Student: The target is U6 snRNA-associated Sm-like protein LSm5 from Piroplasmida, and the binder is a nanobody.

Target sequence: MSTIEASAVYLPLALIDKCLGSKIWIIMKNDKEITGTLRGFDDYMNMVLEDVVDYSFSADGVKTTELNDALVNGNNVAMLVPGGKPANLK

Starting design: QVQLQESGGGLVQPGGSLRLSCAASGFTFSDYAMSWVRQAPGEGREWVSSIAPDGGYTYYADSVKGRFTIARDNVKNTLYLLMDSLKSDDTAVYYCAKSFYFGNGTFIVDYWGQGTQVTVSS

Predicted structure:
Amino acid sequence: MSTIEASAVYLPLALIDKCLGSKIWIIMKNDKEITGTLRGFDDYMNMVLEDVVDYSFSADGVKTTELNDALVNGNNVAMLVPGGKPANLK
Amino acid sequence: QVQLQESGGGLVQPGGSLRLSCAASGFTFSDYAMSWVRQAPGEGREWVSSIAPDGGYTYYADSVKGRFTIARDNVKNTLYLLMDSLKSDDTAVYYCAKSFYFGNGTFIVDYWGQGTQVTVSS
Repeated sequence: MSTIEASAVYLPLALIDKCLGSKIWIIMKNDKEITGTLRGFDDYMNMVLEDVVDYSFSADGVKTTELNDALVNGNNVAMLVPGGKPANLK
Repeated sequence: QVQLQESGGGLVQPGGSLRLSCAASGFTFSDYAMSWVRQAPGEGREWVSSIAPDGGYTYYADSVKGRFTIARDNVKNTLYLLMDSLKSDDTAVYYCAKSFYFGNGTFIVDYWGQGTQVTVSS
């Protein structure tokens, strides 16, 4: 059973397919964020990214970790934002 | 042109309640999922809750389950977040987001609102 009814245009593969080769911003369920260039994905929203920045937030500010490549487990993803992270989060 | 305007934020004591609203225009509201996302100072954006286009399914972050209720009125084109039992950790700017359901509880953001400030302090 799908968790969303299809009265809206529900085109998950078409939407993310347009993001291949482009920057995306991923908001994780565990208060972490990742940006990177989308190289591939599967039907379970596991994603392969390149030129990755992993953001960790604390009271002392943001800590970033750069990676060449990352595999993101789709189960940990809350939101996808095509176009990458804006310079200002507002 | 898509417009999302949040309102209803403010200062509230711990244990208090608020109702946030997001007035939507420029698109067929009932065709899209909608989400609330919050950002505390110096933090990243944290997904809070999402609701299906017809309102038939709702989704909540673990940190707000049992305290927050997402709702929508497809006649008035308005999204709501009813917040009860507020805690200092709930202090943030709350953003409304026009969304698509991707699958497995994941949503794609199409447009962000401007945000409304919620401050929970004694």

How does this design sit on the target?

Tutor: The structures and binding effects here are predicted, not measured. Numbering is sequential along each chain, with no antibody scheme. The binder's CDR3 loop lies along a target strand, with backbone hydrogen bonds from F107 to target A78 and L80, and from V109 to target L80. Binder F100 and F102 meet a target helix at P12, L15 and I16. In the framework, R45, W47 and W112 cover a patch including target W25, I27 and M79.

Student: What does the first step, I108Y, do?

Tutor: Predicted binding is weaker than for the parent sequence, meaning the best design so far. Binder I108 rests against target L80 and P82, whereas the tyrosine variant cannot be placed reliably. Its ring may be too bulky there.

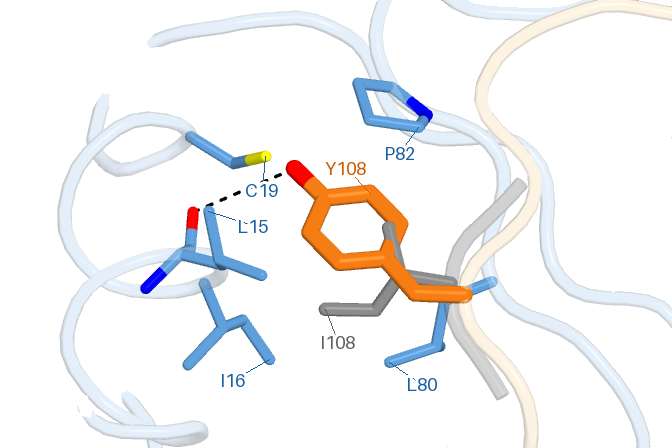
Binder edit I108Y, with the old side chain gray, the new one orange and target residues, including L80 and P82, blue. Each close-up shows one of several predicted models, with close polar atoms joined by dashes; only those that persist from model to model count as bonds in the text.

Student: And G103V?

Tutor: The predicted effect is negative. The glycine has no stable target contact, and valine leaves the binding mode uncertain. Perhaps the loop needs a backbone shape that glycine adopts more easily.

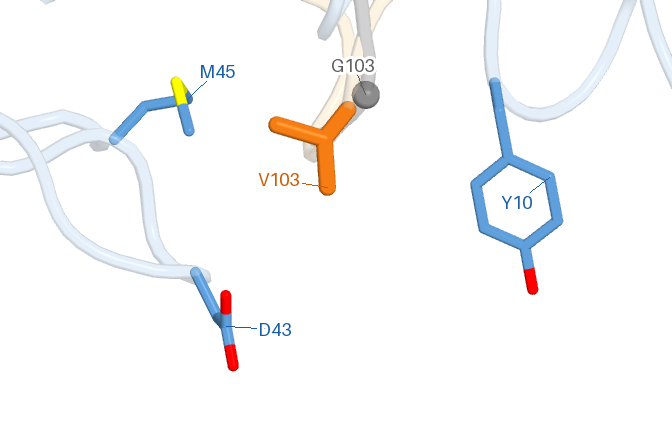
G103V beside target Y10, D43 and M45.

Student: What about F102K?

Tutor: Predicted affinity falls sharply. Phenylalanine sits against target P12, I16 and M45, and no dependable arrangement emerges with lysine. A charge probably suits this nonpolar patch poorly.

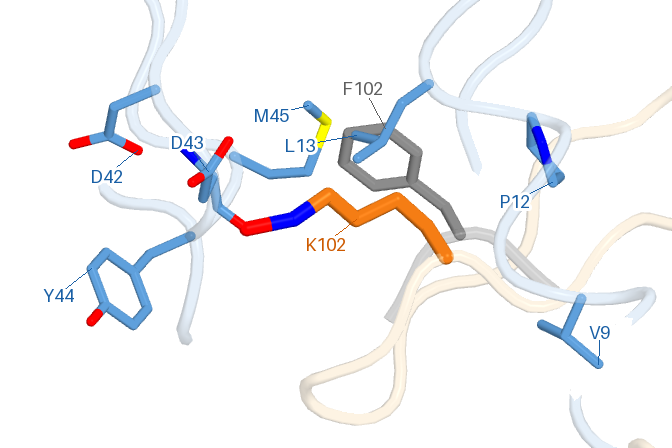
F102K with target P12, D43 and M45.

Student: And F102L, at the same position?

Tutor: Predicted affinity rises, so L102 enters the parent sequence. Leucine keeps target P12 and M45 and trades I16 for L80. Binder N104 also gains packing against target Y44 and a hydrogen bond to its backbone, while binder W112 reaches target V81. A smaller hydrophobic side chain may let the loop settle better.

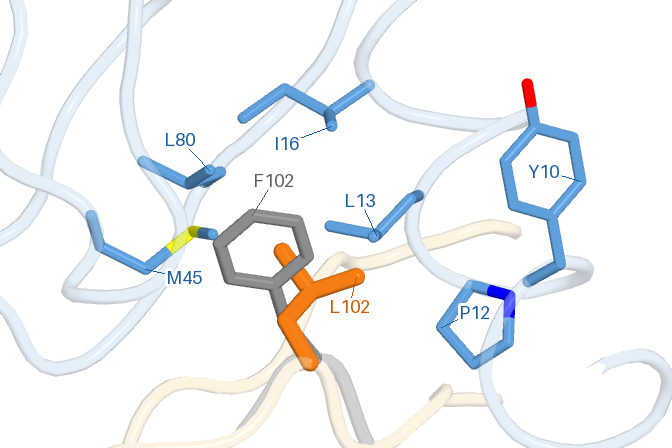
F102L among target P12, I16, M45 and L80.

Student: How does G105F fare?

Tutor: It is predicted to impair binding. Like glycine, phenylalanine only grazes target K29, V77 and A78. Meanwhile binder L102, N104 and W112 lose their packing with target M45, Y44 and V81, respectively, suggesting that the ring shifts the loop.

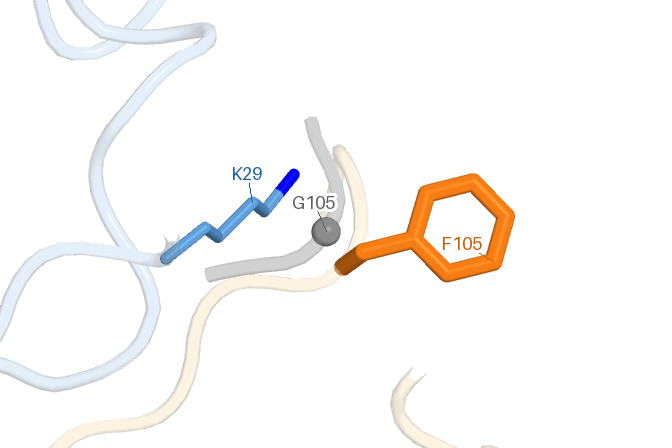
G105F near target K29.

Student: What happens with N104W?

Tutor: Predicted binding is weaker. Tryptophan still leans on target Y44 but lacks asparagine's hydrogen bonds to that residue's backbone and to target N75. Binder T106 also loses contact with target M45. The added surface apparently does not compensate.

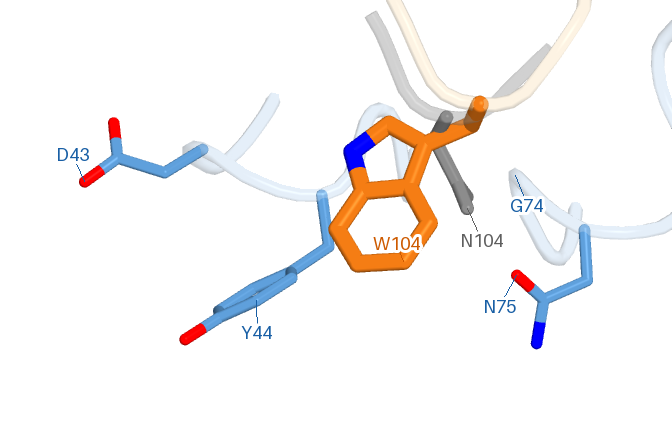
N104W beside target Y44 and N75.

Student: And T106W?

Tutor: The predicted effect is strongly negative. Threonine fits against target M45 and L80 and hydrogen-bonds to the backbone of target V77. The variant has no trustworthy placement, plausibly because tryptophan overfills that space.

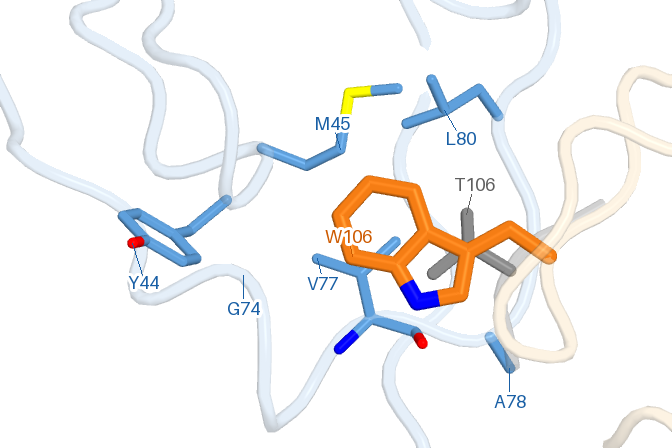
T106W among target M45, V77 and L80.

Student: What does N104S do?

Tutor: Predicted affinity falls. Serine gives up the contacts with target Y44 and N75 and merely brushes K29. It can form hydrogen bonds but may be too short to reach these partners.

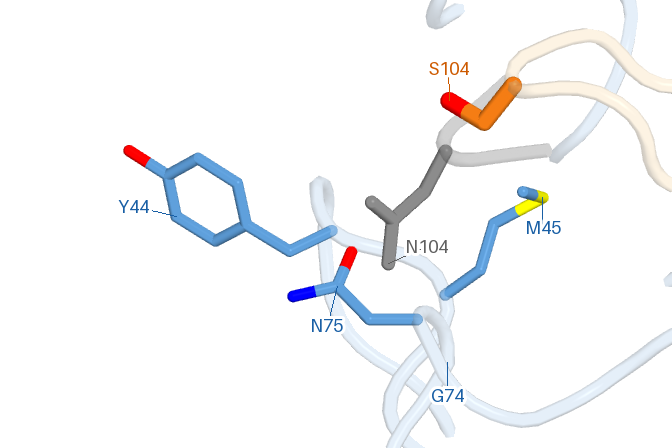
N104S with target Y44, M45 and N75.

Student: How about Y101M?

Tutor: It is predicted to be neutral, so tyrosine stays. Both residues only skim target P12. Binder N104 exchanges its Y44 packing and N75 hydrogen bond for contact with target M45, binder I108 gains target I16, and binder L102 loses target L80. These shifts may offset one another.

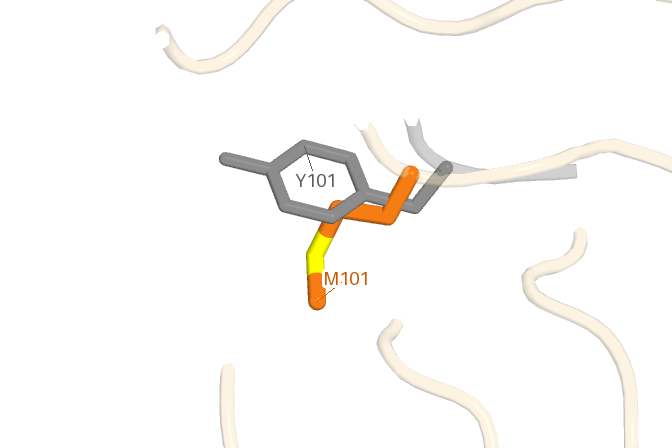
Y101M, with no target residue near enough to draw.

Student: And N104D?

Tutor: Predicted binding is far weaker. Asparagine hydrogen-bonds to target N75 and the Y44 backbone, while the aspartate variant finds no reliable fit. Aspartate's side chain cannot donate a hydrogen bond, and nearby target D43 may repel its charge.

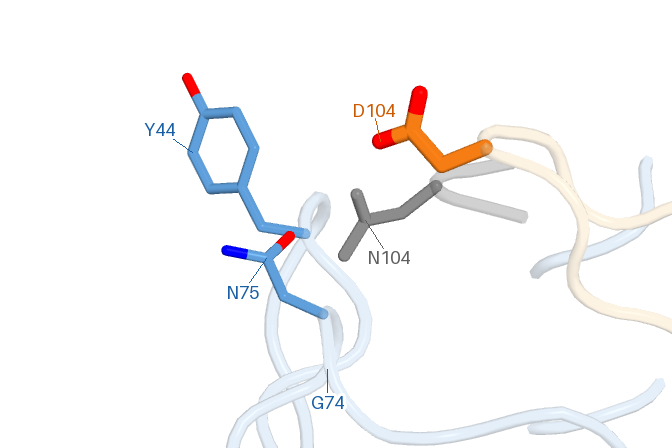
N104D near target Y44, G74 and N75.

Student: What comes of S99D?

Tutor: This step is predicted to be highly deleterious. Serine lies at the edge of target M79, and with aspartate the complex becomes uncertain. Burying a charge beside methionine could be costly.

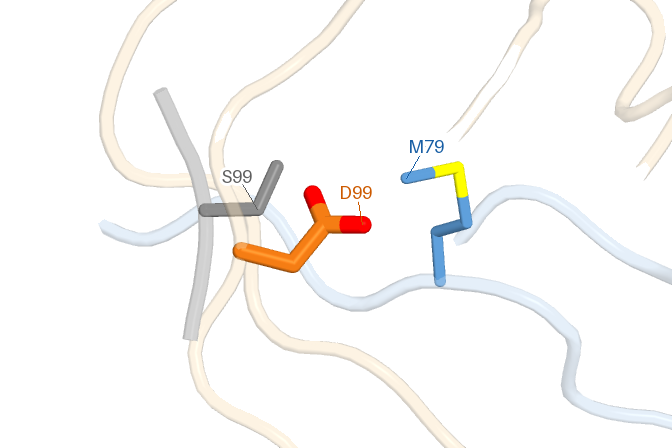
S99D beside target M79.

Student: And S99T?

Tutor: The predicted effect is positive, and T99 joins the parent sequence. Threonine touches target M79 as lightly as serine does. Binder N104 loses its hydrogen bond to target N75, and binder W112 its contact with target V81, so the contacts do not explain the gain.

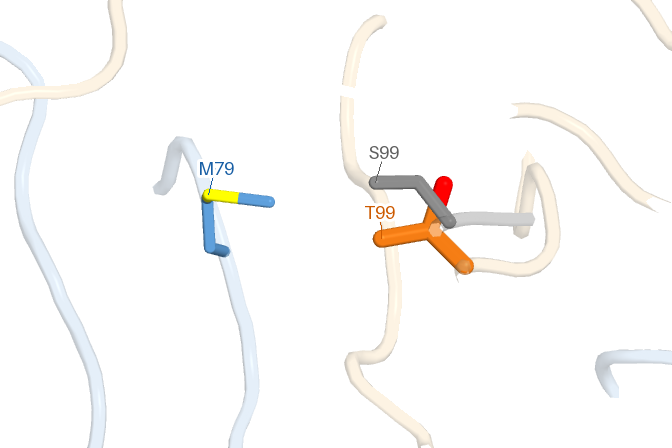
S99T next to target M79.

Student: What about N104T?

Tutor: Predicted affinity is about unchanged, and asparagine is kept. Threonine drops the interactions with target Y44 and just grazes D43 and M45. Binder L102 and T106 lose target L80 and M45, respectively. With the bond to target N75 already absent from this parent sequence, there may be less to lose.

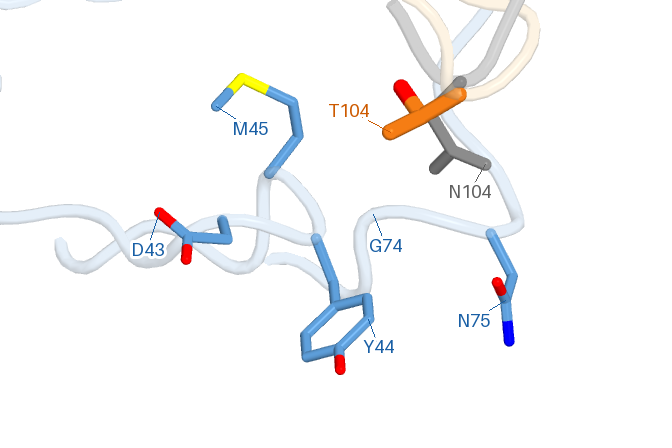
N104T with target D43, Y44 and M45.

Student: How does T106I turn out?

Tutor: It is predicted to improve binding and is carried forward. Isoleucine keeps target M45 and L80 and replaces the hydrogen bond to V77 with packing. Binder L102 loses target L80, and binder N104 its bond to the target Y44 backbone. A moderately sized hydrophobic side chain seems to be worth those losses.

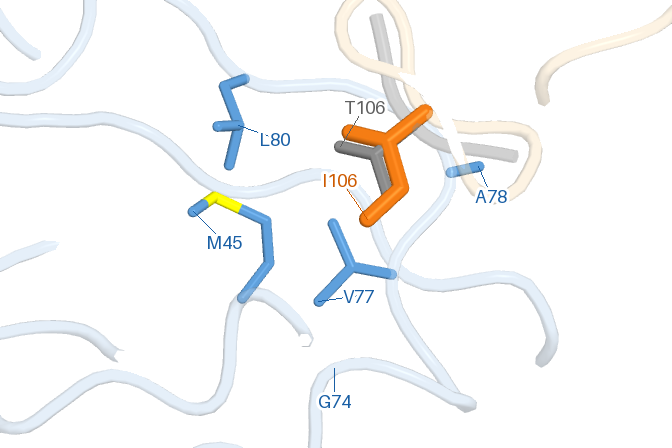
T106I among target M45, V77 and L80.

Student: What does P53G do in CDR2?

Tutor: Predicted binding is much the same, so proline remains. Neither residue makes a lasting contact with the target.

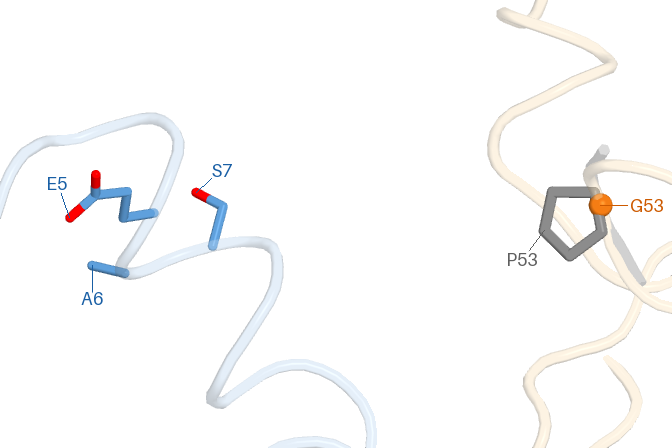
P53G with target E5, A6 and S7.

Student: And V109Y?

Tutor: Predicted affinity falls steeply. Valine nestles against target M79 and V81 while its backbone pairs with target L80. No convincing complex emerges with tyrosine, whose bulk may pry the paired backbones apart.

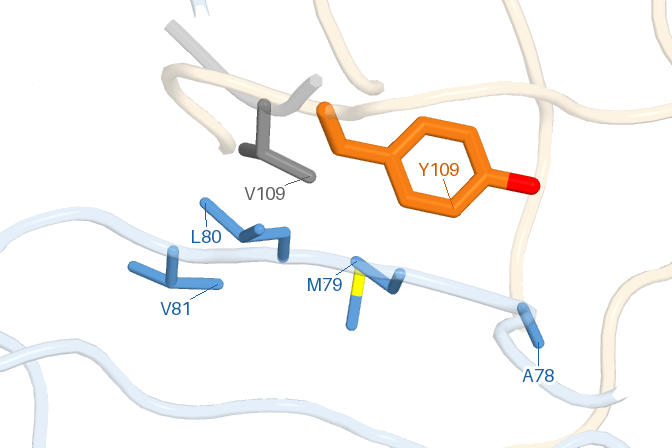
V109Y beside target M79, L80 and V81.

Student: How about Y59F?

Tutor: The predicted effect is neutral, and the edit is not kept. Neither ring engages the target consistently, so the hydroxyl probably contributes little.

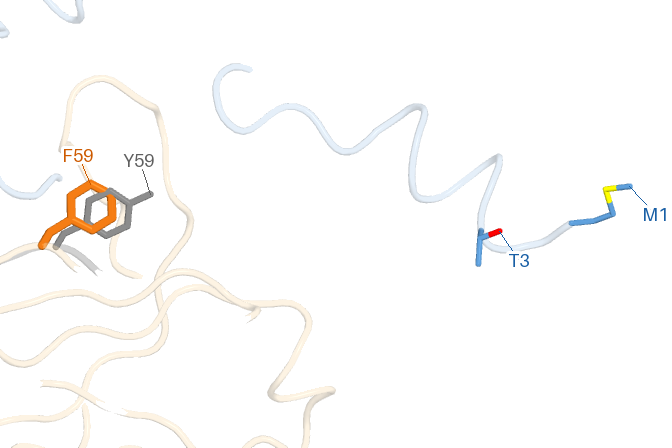
Y59F with target M1 and T3.

Student: What happens with Y101R?

Tutor: Predicted affinity holds level, leaving the parent sequence as it is. Tyrosine now has no persistent contact, and arginine only brushes target P12. Binder N104 regains its bond to the target Y44 backbone and binder I106 adds target M79, without evident benefit.

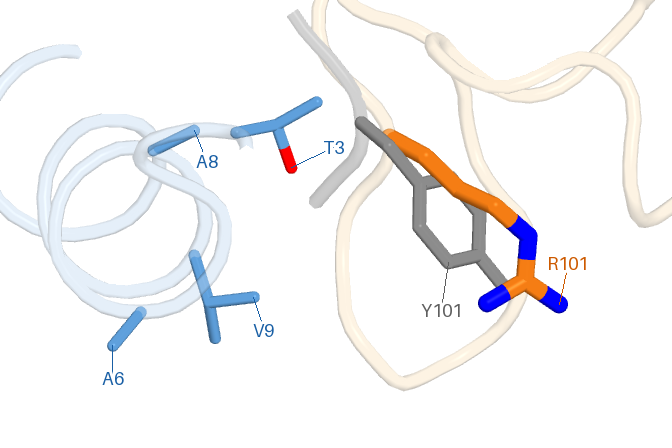
Y101R near target T3, A6, A8 and V9.

Student: And D31I in CDR1?

Tutor: It is predicted to be neutral and is not adopted. Neither residue holds on to the target. Binder F100 and I108 gain contact with target P12, apparently to little effect.

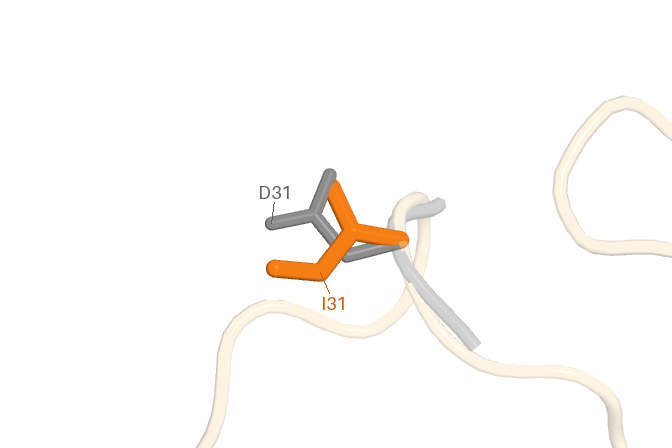
D31I, with no target residue close enough to show.

Student: Which design is best overall?

Tutor: The one carrying S99T, F102L and T106I, which has a confidently modelled interface and far stronger predicted binding than the start.

Final design: QVQLQESGGGLVQPGGSLRLSCAASGFTFSDYAMSWVRQAPGEGREWVSSIAPDGGYTYYADSVKGRFTIARDNVKNTLYLLMDSLKSDDTAVYYCAKTFYLGNGIFIVDYWGQGTQVTVSS

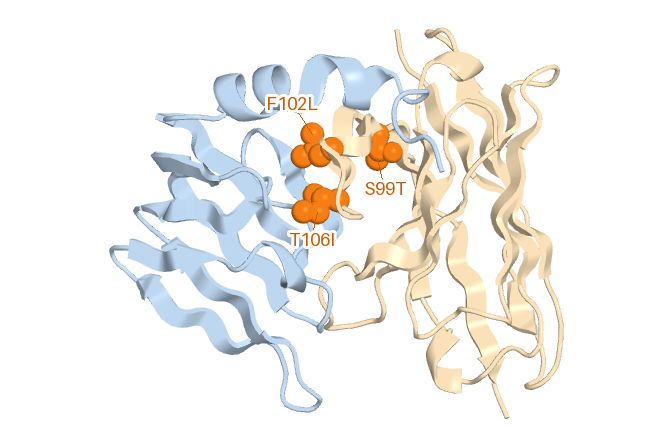
The final complex, with the target pale blue, the binder pale orange and the side chains changed by S99T, F102L and T106I as orange spheres.

Student: So what does this target want from a binder?

Tutor: The predictions favor a CDR3 that pairs its backbone with the target strand through F107 and V109, surrounded by nonpolar side chains of fitting size. Leucine at binder 102 suits target P12, I16 and M45, and isoleucine at binder 106 suits target M45, V77 and L80. Binder I108 and V109 continue this aliphatic surface, while F100 and framework V37, R45, W47 and W112, all untested, pack alongside.

Elsewhere in the binder, they favor threonine at 99, glycine at 103 and 105, and asparagine at 104, where threonine is tolerated in the one background tried. The edits at 31, 53, 59 and 101 matter little. The predictions argue against large aromatics at 104, 105, 106, 108 and 109, lysine at 102, valine at 103, serine at 104, and aspartate at 99 or 104.